The target is a PadR family transcriptional regulator from Chloroflexota. Its sequence, which may represent one domain of the protein, is: MSKRRLPLEQTLLGFLMQEPMHGYDMHQQVEAELGQVWYMGISNIYGALKRLEQSDQVESTLVPQEGRPPRKVYQITPAGEQSFMDWLRQPVPVIREMRVEFPTKLYFFRALDLQGVDDLITAQEAVCREHVERLEHKAAQCAPHDINQLVFDFRRRQIEAIIDWLPTCGEEI

The site combines loops and helices from the N-terminal tail, a middle segment and a later stretch of the chain, offering both aromatic and charged side chains. The starting design is a 75-residue minibinder: PPEPMDDDEFPAYVSYYLNQDEIDAVFAALARGPAAAIAALRALLGDDLFETLTKDYGLDDAEIVRFLRRFKRRR

A model of the two together, with the target as the first chain:
Amino acid sequence: MSKRRLPLEQTLLGFLMQEPMHGYDMHQQVEAELGQVWYMGISNIYGALKRLEQSDQVESTLVPQEGRPPRKVYQITPAGEQSFMDWLRQPVPVIREMRVEFPTKLYFFRALDLQGVDDLITAQEAVCREHVERLEHKAAQCAPHDINQLVFDFRRRQIEAIIDWLPTCGEEI
Amino acid sequence: PPEPMDDDEFPAYVSYYLNQDEIDAVFAALARGPAAAIAALRALLGDDLFETLTKDYGLDDAEIVRFLRRFKRRR
Repeated sequence: MSKRRLPLEQTLLGFLMQEPMHGYDMHQQVEAELGQVWYMGISNIYGALKRLEQSDQVESTLVPQEGRPPRKVYQITPAGEQSFMDWLRQPVPVIREMRVEFPTKLYFFRALDLQGVDDLITAQEAVCREHVERLEHKAAQCAPHDINQLVFDFRRRQIEAIIDWLPTCGEEI
Repeated sequence: PPEPMDDDEFPAYVSYYLNQDEIDAVFAALARGPAAAIAALRALLGDDLFETLTKDYGLDDAEIVRFLRRFKRRR
């Protein structure tokens, strides 16, 4: 059973699309933009940066400072830009992960003034509708008076609320 | 392979899936005791996401409770 890493690496690439920065400033930006919904410590940031550097998605330089140790400044590479843009255009495949990941993608579409948010919204709606169809199928297989019919219907209605919400995202971006 | 679980990764994992009210409910359950905290976390994450902690990361209940206590202290 494989476990996908949380999308911290792609989030950091998004901040580096704007400008090079050092890890402390990235941590501050992540906290400022995402800290209300997603906790991340400084070791998460540096761990993600290490992995990104090992995969050539970012590179670093030492920048001298007056009276202080040199600081590592990270910058995104062409490979990192491609990885970020590929991730940004993909819908979130797991509905539970939309709470954090989907608004993060919307943030970057706006922050980087990018085209294509409508395509993402359309793709995300398609993923949600696939999940609704699976829940409808499960509910149809339930015996009469099976409590699981109510559970699947509740989950289906939660996803339908997301589907109703999605078009408003395009108007607000 | 998954990152090793530590005091930054555990809060990142939990807060990725649970909102603030749900996290507060787990902390309230922790005040009632370790078993209550585990039950609350399992109920709120659901079996699949909880089993990621126990099977993929290899954590036992005591380790999860220790991570929860340190997470609560840092908030």

All structures are computed, and every verdict on binding comes from a prediction about the interface rather than a measurement. Each variant is compared with the baseline, the best design up to that point, and all mutations are in the binder.

The first variant carries L18R. Leu18, in the loop after the binder's first helix, hydrogen-bonds through its backbone to the target's Arg99. The modelled interface deteriorates sharply, and no reliable binding arrangement emerges. Arginine may be repelled by the target's Arg96 and Arg99, or may disturb the loop that positions the backbone.

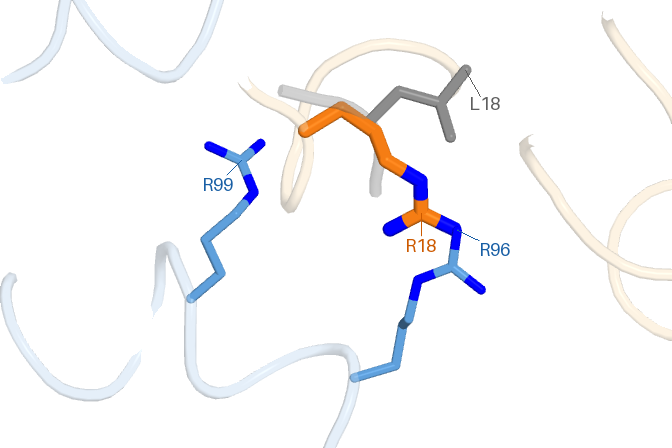
L18R (old side chain gray, new orange) overlaid on the baseline pose, with target residues Arg96 and Arg99 in blue. The close-ups each come from a single predicted structure, whose polar contacts are dashed; the description keeps to bonds found in a majority of the models.

A12N and R74A are tested together. Ala12, in helix 1, makes a backbone hydrogen bond to the target's Trp38, while Arg74, in helix 5, rests against and hydrogen-bonds to target Tyr39. The modelled interaction gets stronger, and this variant becomes the baseline. Asn12 keeps the backbone bond, packs against target Trp38 and Asn44, and bonds to the Tyr39 backbone, whereas Ala74 has no lasting contact. Binder Asp6 gains a bond to target Ser43, and binder Asp8 gains contacts with Tyr39 and the Ile42 backbone. A richer polar network plausibly explains the gain, but neither mutation can be credited alone.

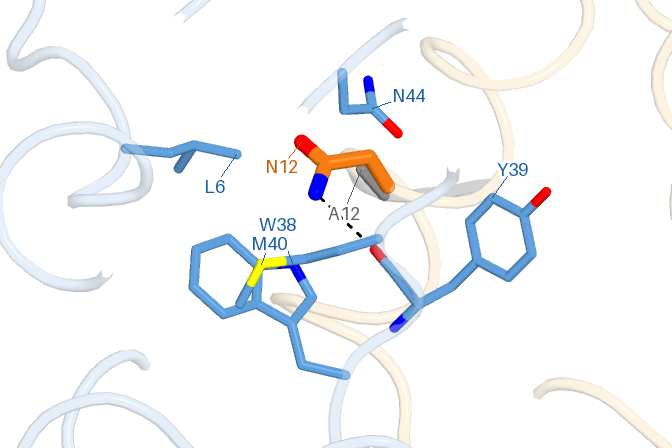
A12N with target Leu6, Trp38, Tyr39, Met40 and Asn44.

D8R and Y17L change two positions in helix 1. Asp8 lies against the target's Tyr39, Gly41 and Ser43, bonding to Tyr39, Ser43 and the backbones of Ile42 and Ser43. Tyr17 touches target Leu6, Arg96 and Glu97 and bonds to Glu97. The pair is expected to hurt greatly, leaving the binder without a dependable placement. Both mutations remove hydrogen-bonding groups in use, so either could be responsible.

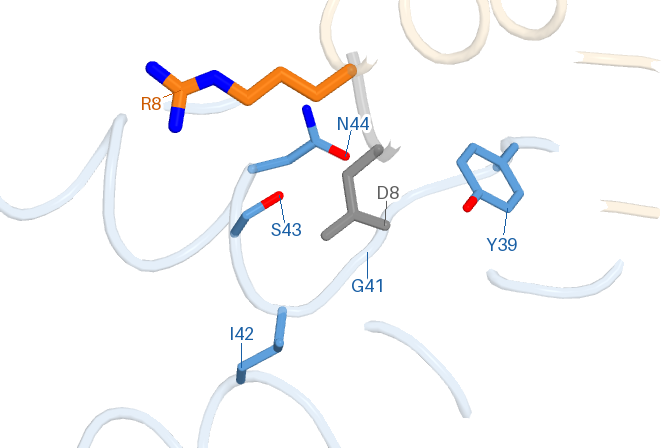
D8R with target Tyr39, Gly41, Ile42, Ser43 and Asn44.

D8H replaces the same aspartate, with its bonds around target Ser43, on its own. The modelled interaction becomes much weaker, and the complex cannot be predicted with confidence. A compact carboxylate is well suited to accepting bonds from backbone amides at the start of a helix, as at target Ile42 and Ser43, and probably neither histidine nor arginine can copy it.

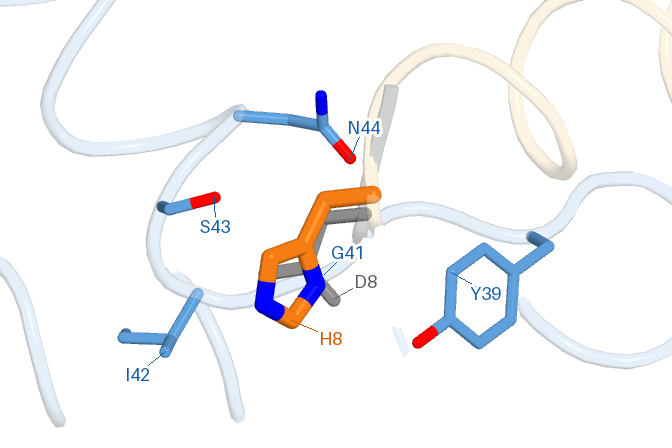
D8H with target Tyr39, Gly41, Ile42, Ser43 and Asn44.

N19P alters a binder loop residue that leans on the target's Arg99. The modelled interface improves, and the mutation is carried forward. Pro19 touches the same arginine, so the contacts do not explain the gain. Proline may stiffen the loop and steady the neighboring backbone bond from Leu18.

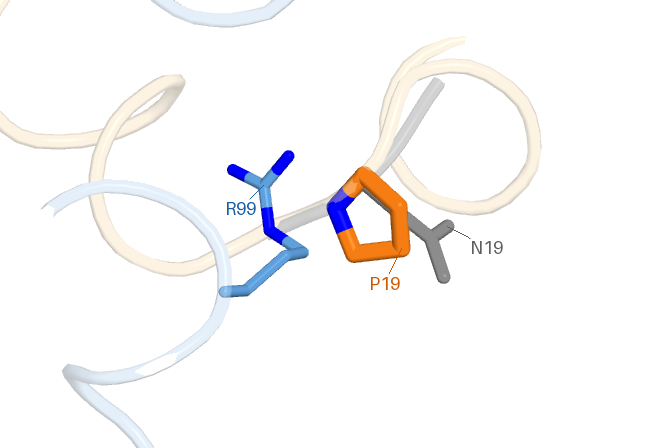
N19P with target Arg99.

Y16F removes a hydroxyl from helix 1. Tyr16 sits among the target's Leu6, Pro7, Trp38, Glu97 and Val100, bonding to Glu101 through its side chain and to Arg99 through its backbone. The modelled interface deteriorates severely, with no trustworthy pose. Phenylalanine cannot make the Glu101 bond, which suggests that this baseline depends on it.

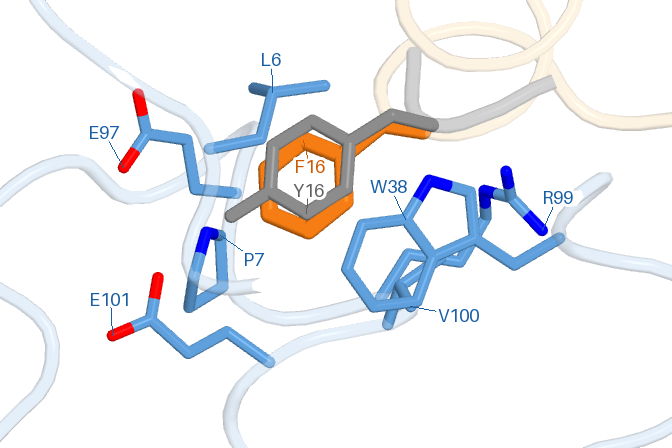
Y16F with target Leu6, Pro7, Trp38, Glu97, Arg99, Val100 and Glu101.

E22Q neutralizes a helix 2 residue that has no persistent contact with the target. The mutation is expected to hurt. Gln22 also stays clear of the target, and elsewhere binder Tyr57 loses touch with target Lys3. The local contacts offer no explanation, so any effect is presumably indirect.

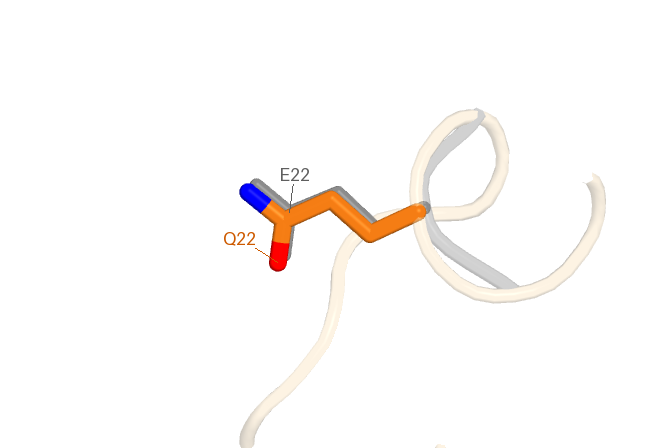
E22Q, with no target residue near enough to be drawn.

The next variant combines Y13V and L18Y. Tyr13, in helix 1, only grazes the target's Leu6, and Leu18 supplies its backbone bond to target Arg99. The modelled interaction gets far weaker, and the binder's position becomes uncertain. Valine favors helices poorly and tyrosine may crowd the loop, but their effects cannot be separated.

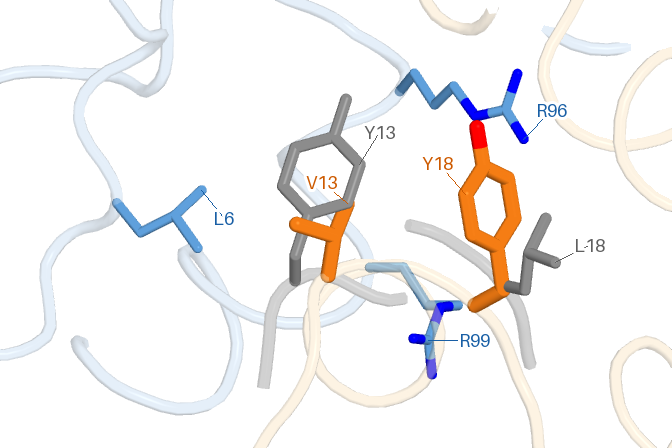
Y13V and L18Y overlaid on the baseline pose, with target Leu6, Arg96 and Arg99.

N12S and S15T both fall in helix 1. Asn12 and Ser15 each lie against the target's Trp38 and bond to the Tyr39 backbone. Asn12 also touches target Asn44 and bonds to Trp38 through its backbone, as Ser15 does to Arg99. Together the mutations are expected to hurt badly, and no convincing complex forms in the model. Serine may be too short at position 12, or threonine's extra methyl may not fit at 15.

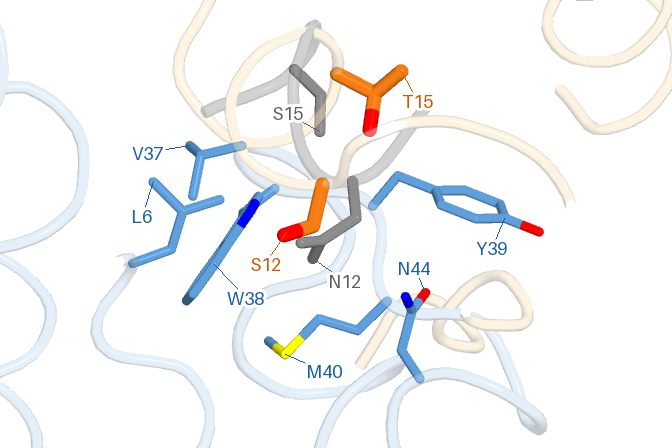
N12S and S15T overlaid on the baseline pose, with target Leu6, Val37, Trp38, Tyr39, Met40 and Asn44.

L18R is next paired with D56P. Leu18 holds the backbone bond to target Arg99, and Asp56, in helix 4, touches target Ser2. The modelled interface deteriorates greatly and lacks a well-defined arrangement. Proline could disrupt helix 4, but L18R alone had a similar effect earlier, so little can be concluded about position 56.

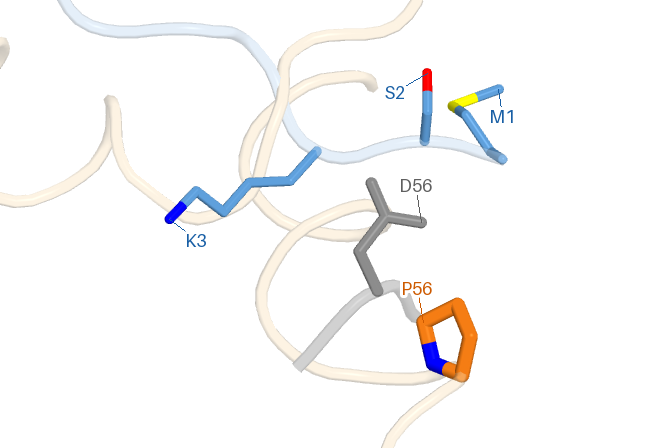
D56P overlaid on the baseline pose, with target Met1, Ser2 and Lys3.

E3D shortens an acidic residue in the binder's N-terminal loop that forms a salt bridge with the target's Arg51. The modelled interface is essentially unchanged, and the baseline is kept. Asp3 pairs with target Lys3 instead, while binder Leu49 and Tyr57 lose their contacts with target Arg4 and Lys3, respectively. One salt bridge appears to substitute for the other.

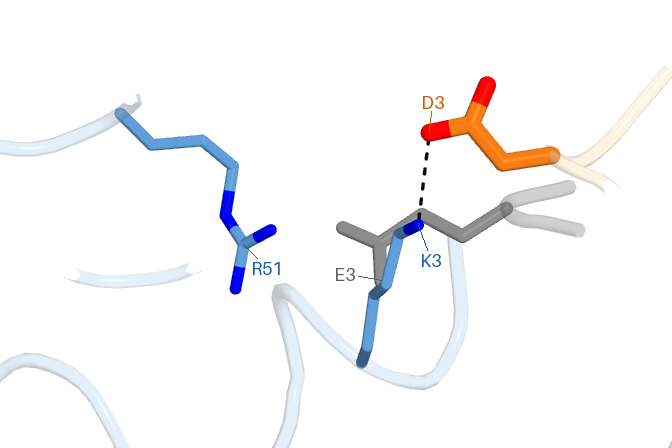
E3D with target Lys3 and Arg51.

E3K and S15E are introduced together. Glu3 pairs with target Arg51, and Ser15 fits against target Trp38 while bonding to the Tyr39 backbone and to Arg99. A much weaker interaction is predicted, with no credible pose. Lysine reverses the charge of a salt-bridge partner, and glutamate puts a long, charged group into a close-fitting spot, so either may be the cause.

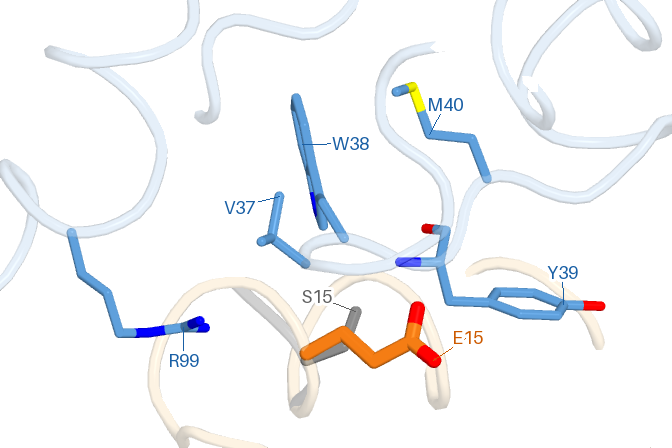
S15E overlaid on the baseline pose, with target Val37, Trp38, Tyr39, Met40 and Arg99.

Another variant joins Y16F with Q20F. Tyr16 occupies the largely nonpolar patch around target Trp38 and bonds to Glu101, while Gln20, in helix 2, has no regular partner on the target. The modelled interface improves, and both mutations enter the baseline. Phe16 keeps the ring contacts and backbone bond, and now simply rests against Glu101. Phe20 lies across target Gln36, Val37 and Trp38. Elsewhere, binder Asp8 gains a backbone bond to target Asn44, while binder Tyr17 and Leu49 lose contact with target Arg96 and Arg4, respectively.

Because Y16F alone was strongly unfavorable in the same baseline, Q20F accounts for the difference between the two variants. Its added nonpolar contact probably compensates for the lost hydrogen bond. Whether Phe20 would do better still alongside Tyr16 is untested.

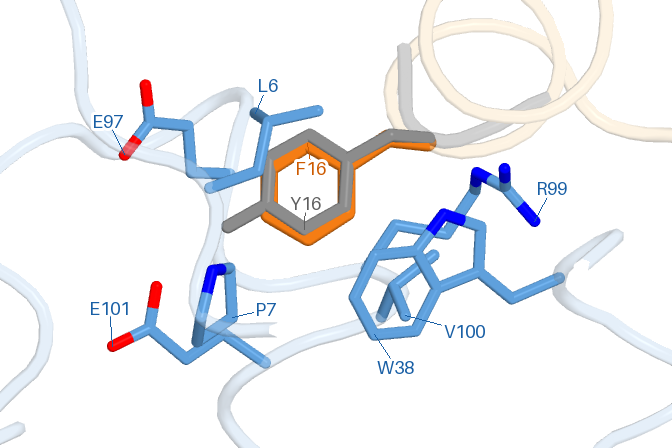
Y16F with target Leu6, Pro7, Trp38, Glu97, Arg99, Val100 and Glu101.

F20Y adds a hydroxyl to the ring lying on target Gln36, Val37 and Trp38. The modelled interaction gets weaker. Tyr20 bonds to the backbones of target Gly35 and Tyr39 and still touches Gln36, but leaves Val37 and Trp38. Binder Asp8 gains packing against target Asn44, and binder Asp6 loses its bond to Ser43. The new hydrogen bonds seem to be worth less than the nonpolar contact they replace.

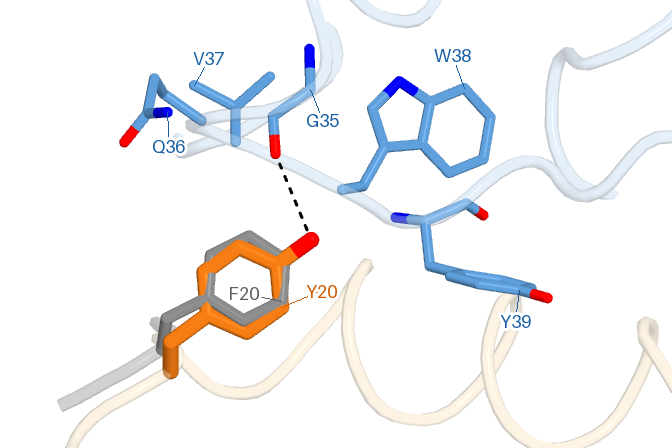
F20Y with target Gly35, Gln36, Val37, Trp38 and Tyr39.

Y17L is then tested alone. Tyr17 now touches the target's Leu6 and Glu97 and hydrogen-bonds to Glu97. The change is expected to hurt substantially. Leu17 contacts only target Arg96, through packing and a backbone bond. Leucine probably lacks the reach to span Leu6 and Glu97, and it has no hydroxyl to offer the glutamate.

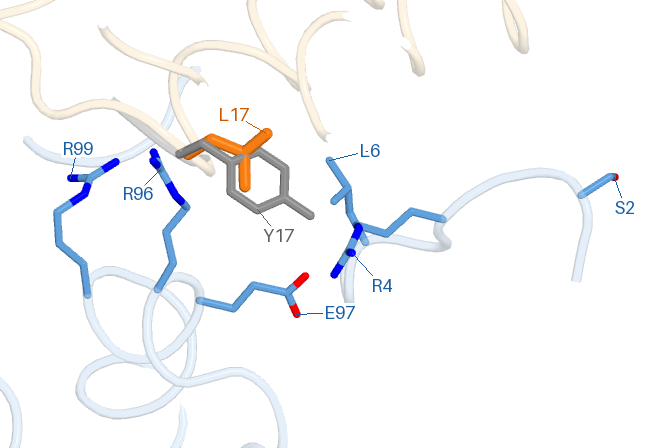
Y17L with target Ser2, Arg4, Leu6, Arg96, Glu97 and Arg99.

L18Y is combined with F71W. Leu18 makes its backbone bond to target Arg99, and Phe71, in helix 5, lies against target Tyr39. The modelled interface deteriorates markedly, and the binder has no clear placement. Either larger ring could cause crowding. Every variant that replaces Leu18 fares poorly, hinting that its side chain supports the loop, although L18Y is never tested alone.

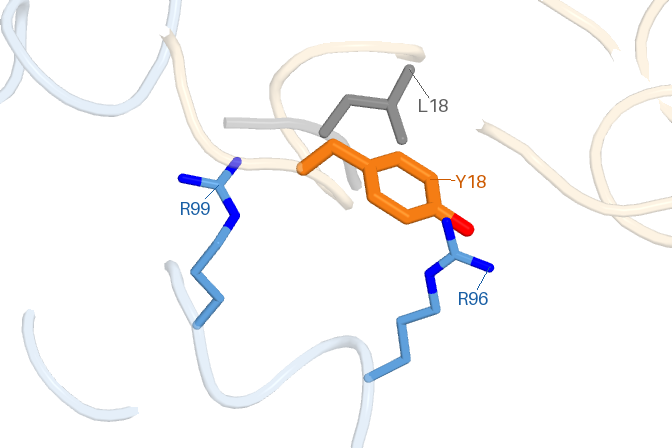
L18Y overlaid on the baseline pose, with target Arg96 and Arg99.

The best design overall carries A12N, Y16F, N19P, Q20F and R74A. Its interface is predicted with confidence and is modelled as much stronger than that of the starting design. Its sequence is: PPEPMDDDEFPNYVSFYLPFDEIDAVFAALARGPAAAIAALRALLGDDLFETLTKDYGLDDAEIVRFLRRFKRAR

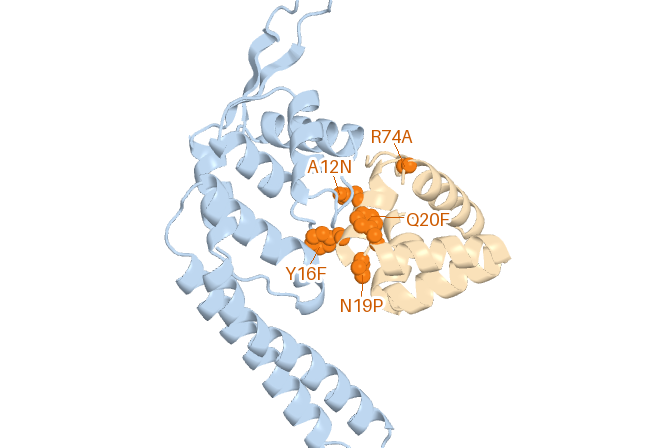
The final complex, with the target pale blue, the binder pale orange and side chains that differ from the start as orange spheres.

The predictions favor an interface carried by the binder's first helix and the residues just after it. Against the target's Tyr39 to Asn44 segment, they favor aspartate at binder position 8 for its hydrogen bonds, and compact polar residues at 12 and 15, although asparagine and serine there are supported only by paired mutations. Around target Trp38, they favor aromatic rings at binder positions 16 and 20, with phenylalanine preferred at 20 and accepted at 16 only in its company. Binder position 17 does best with a tyrosine that reaches target Leu6 and Glu97, and leucine at 18 followed by proline at 19 suits the loop facing target Arg99. Either acidic residue serves at binder position 3.

The predictions argue against bulky or basic replacements for binder Asp8, arginine in place of Leu18, leucine in place of Tyr17, and neutralizing Glu22. They also disfavor giving up the bond to target Glu101 without adding contact elsewhere, or trading nonpolar packing on target Val37 and Trp38 for extra hydrogen bonds.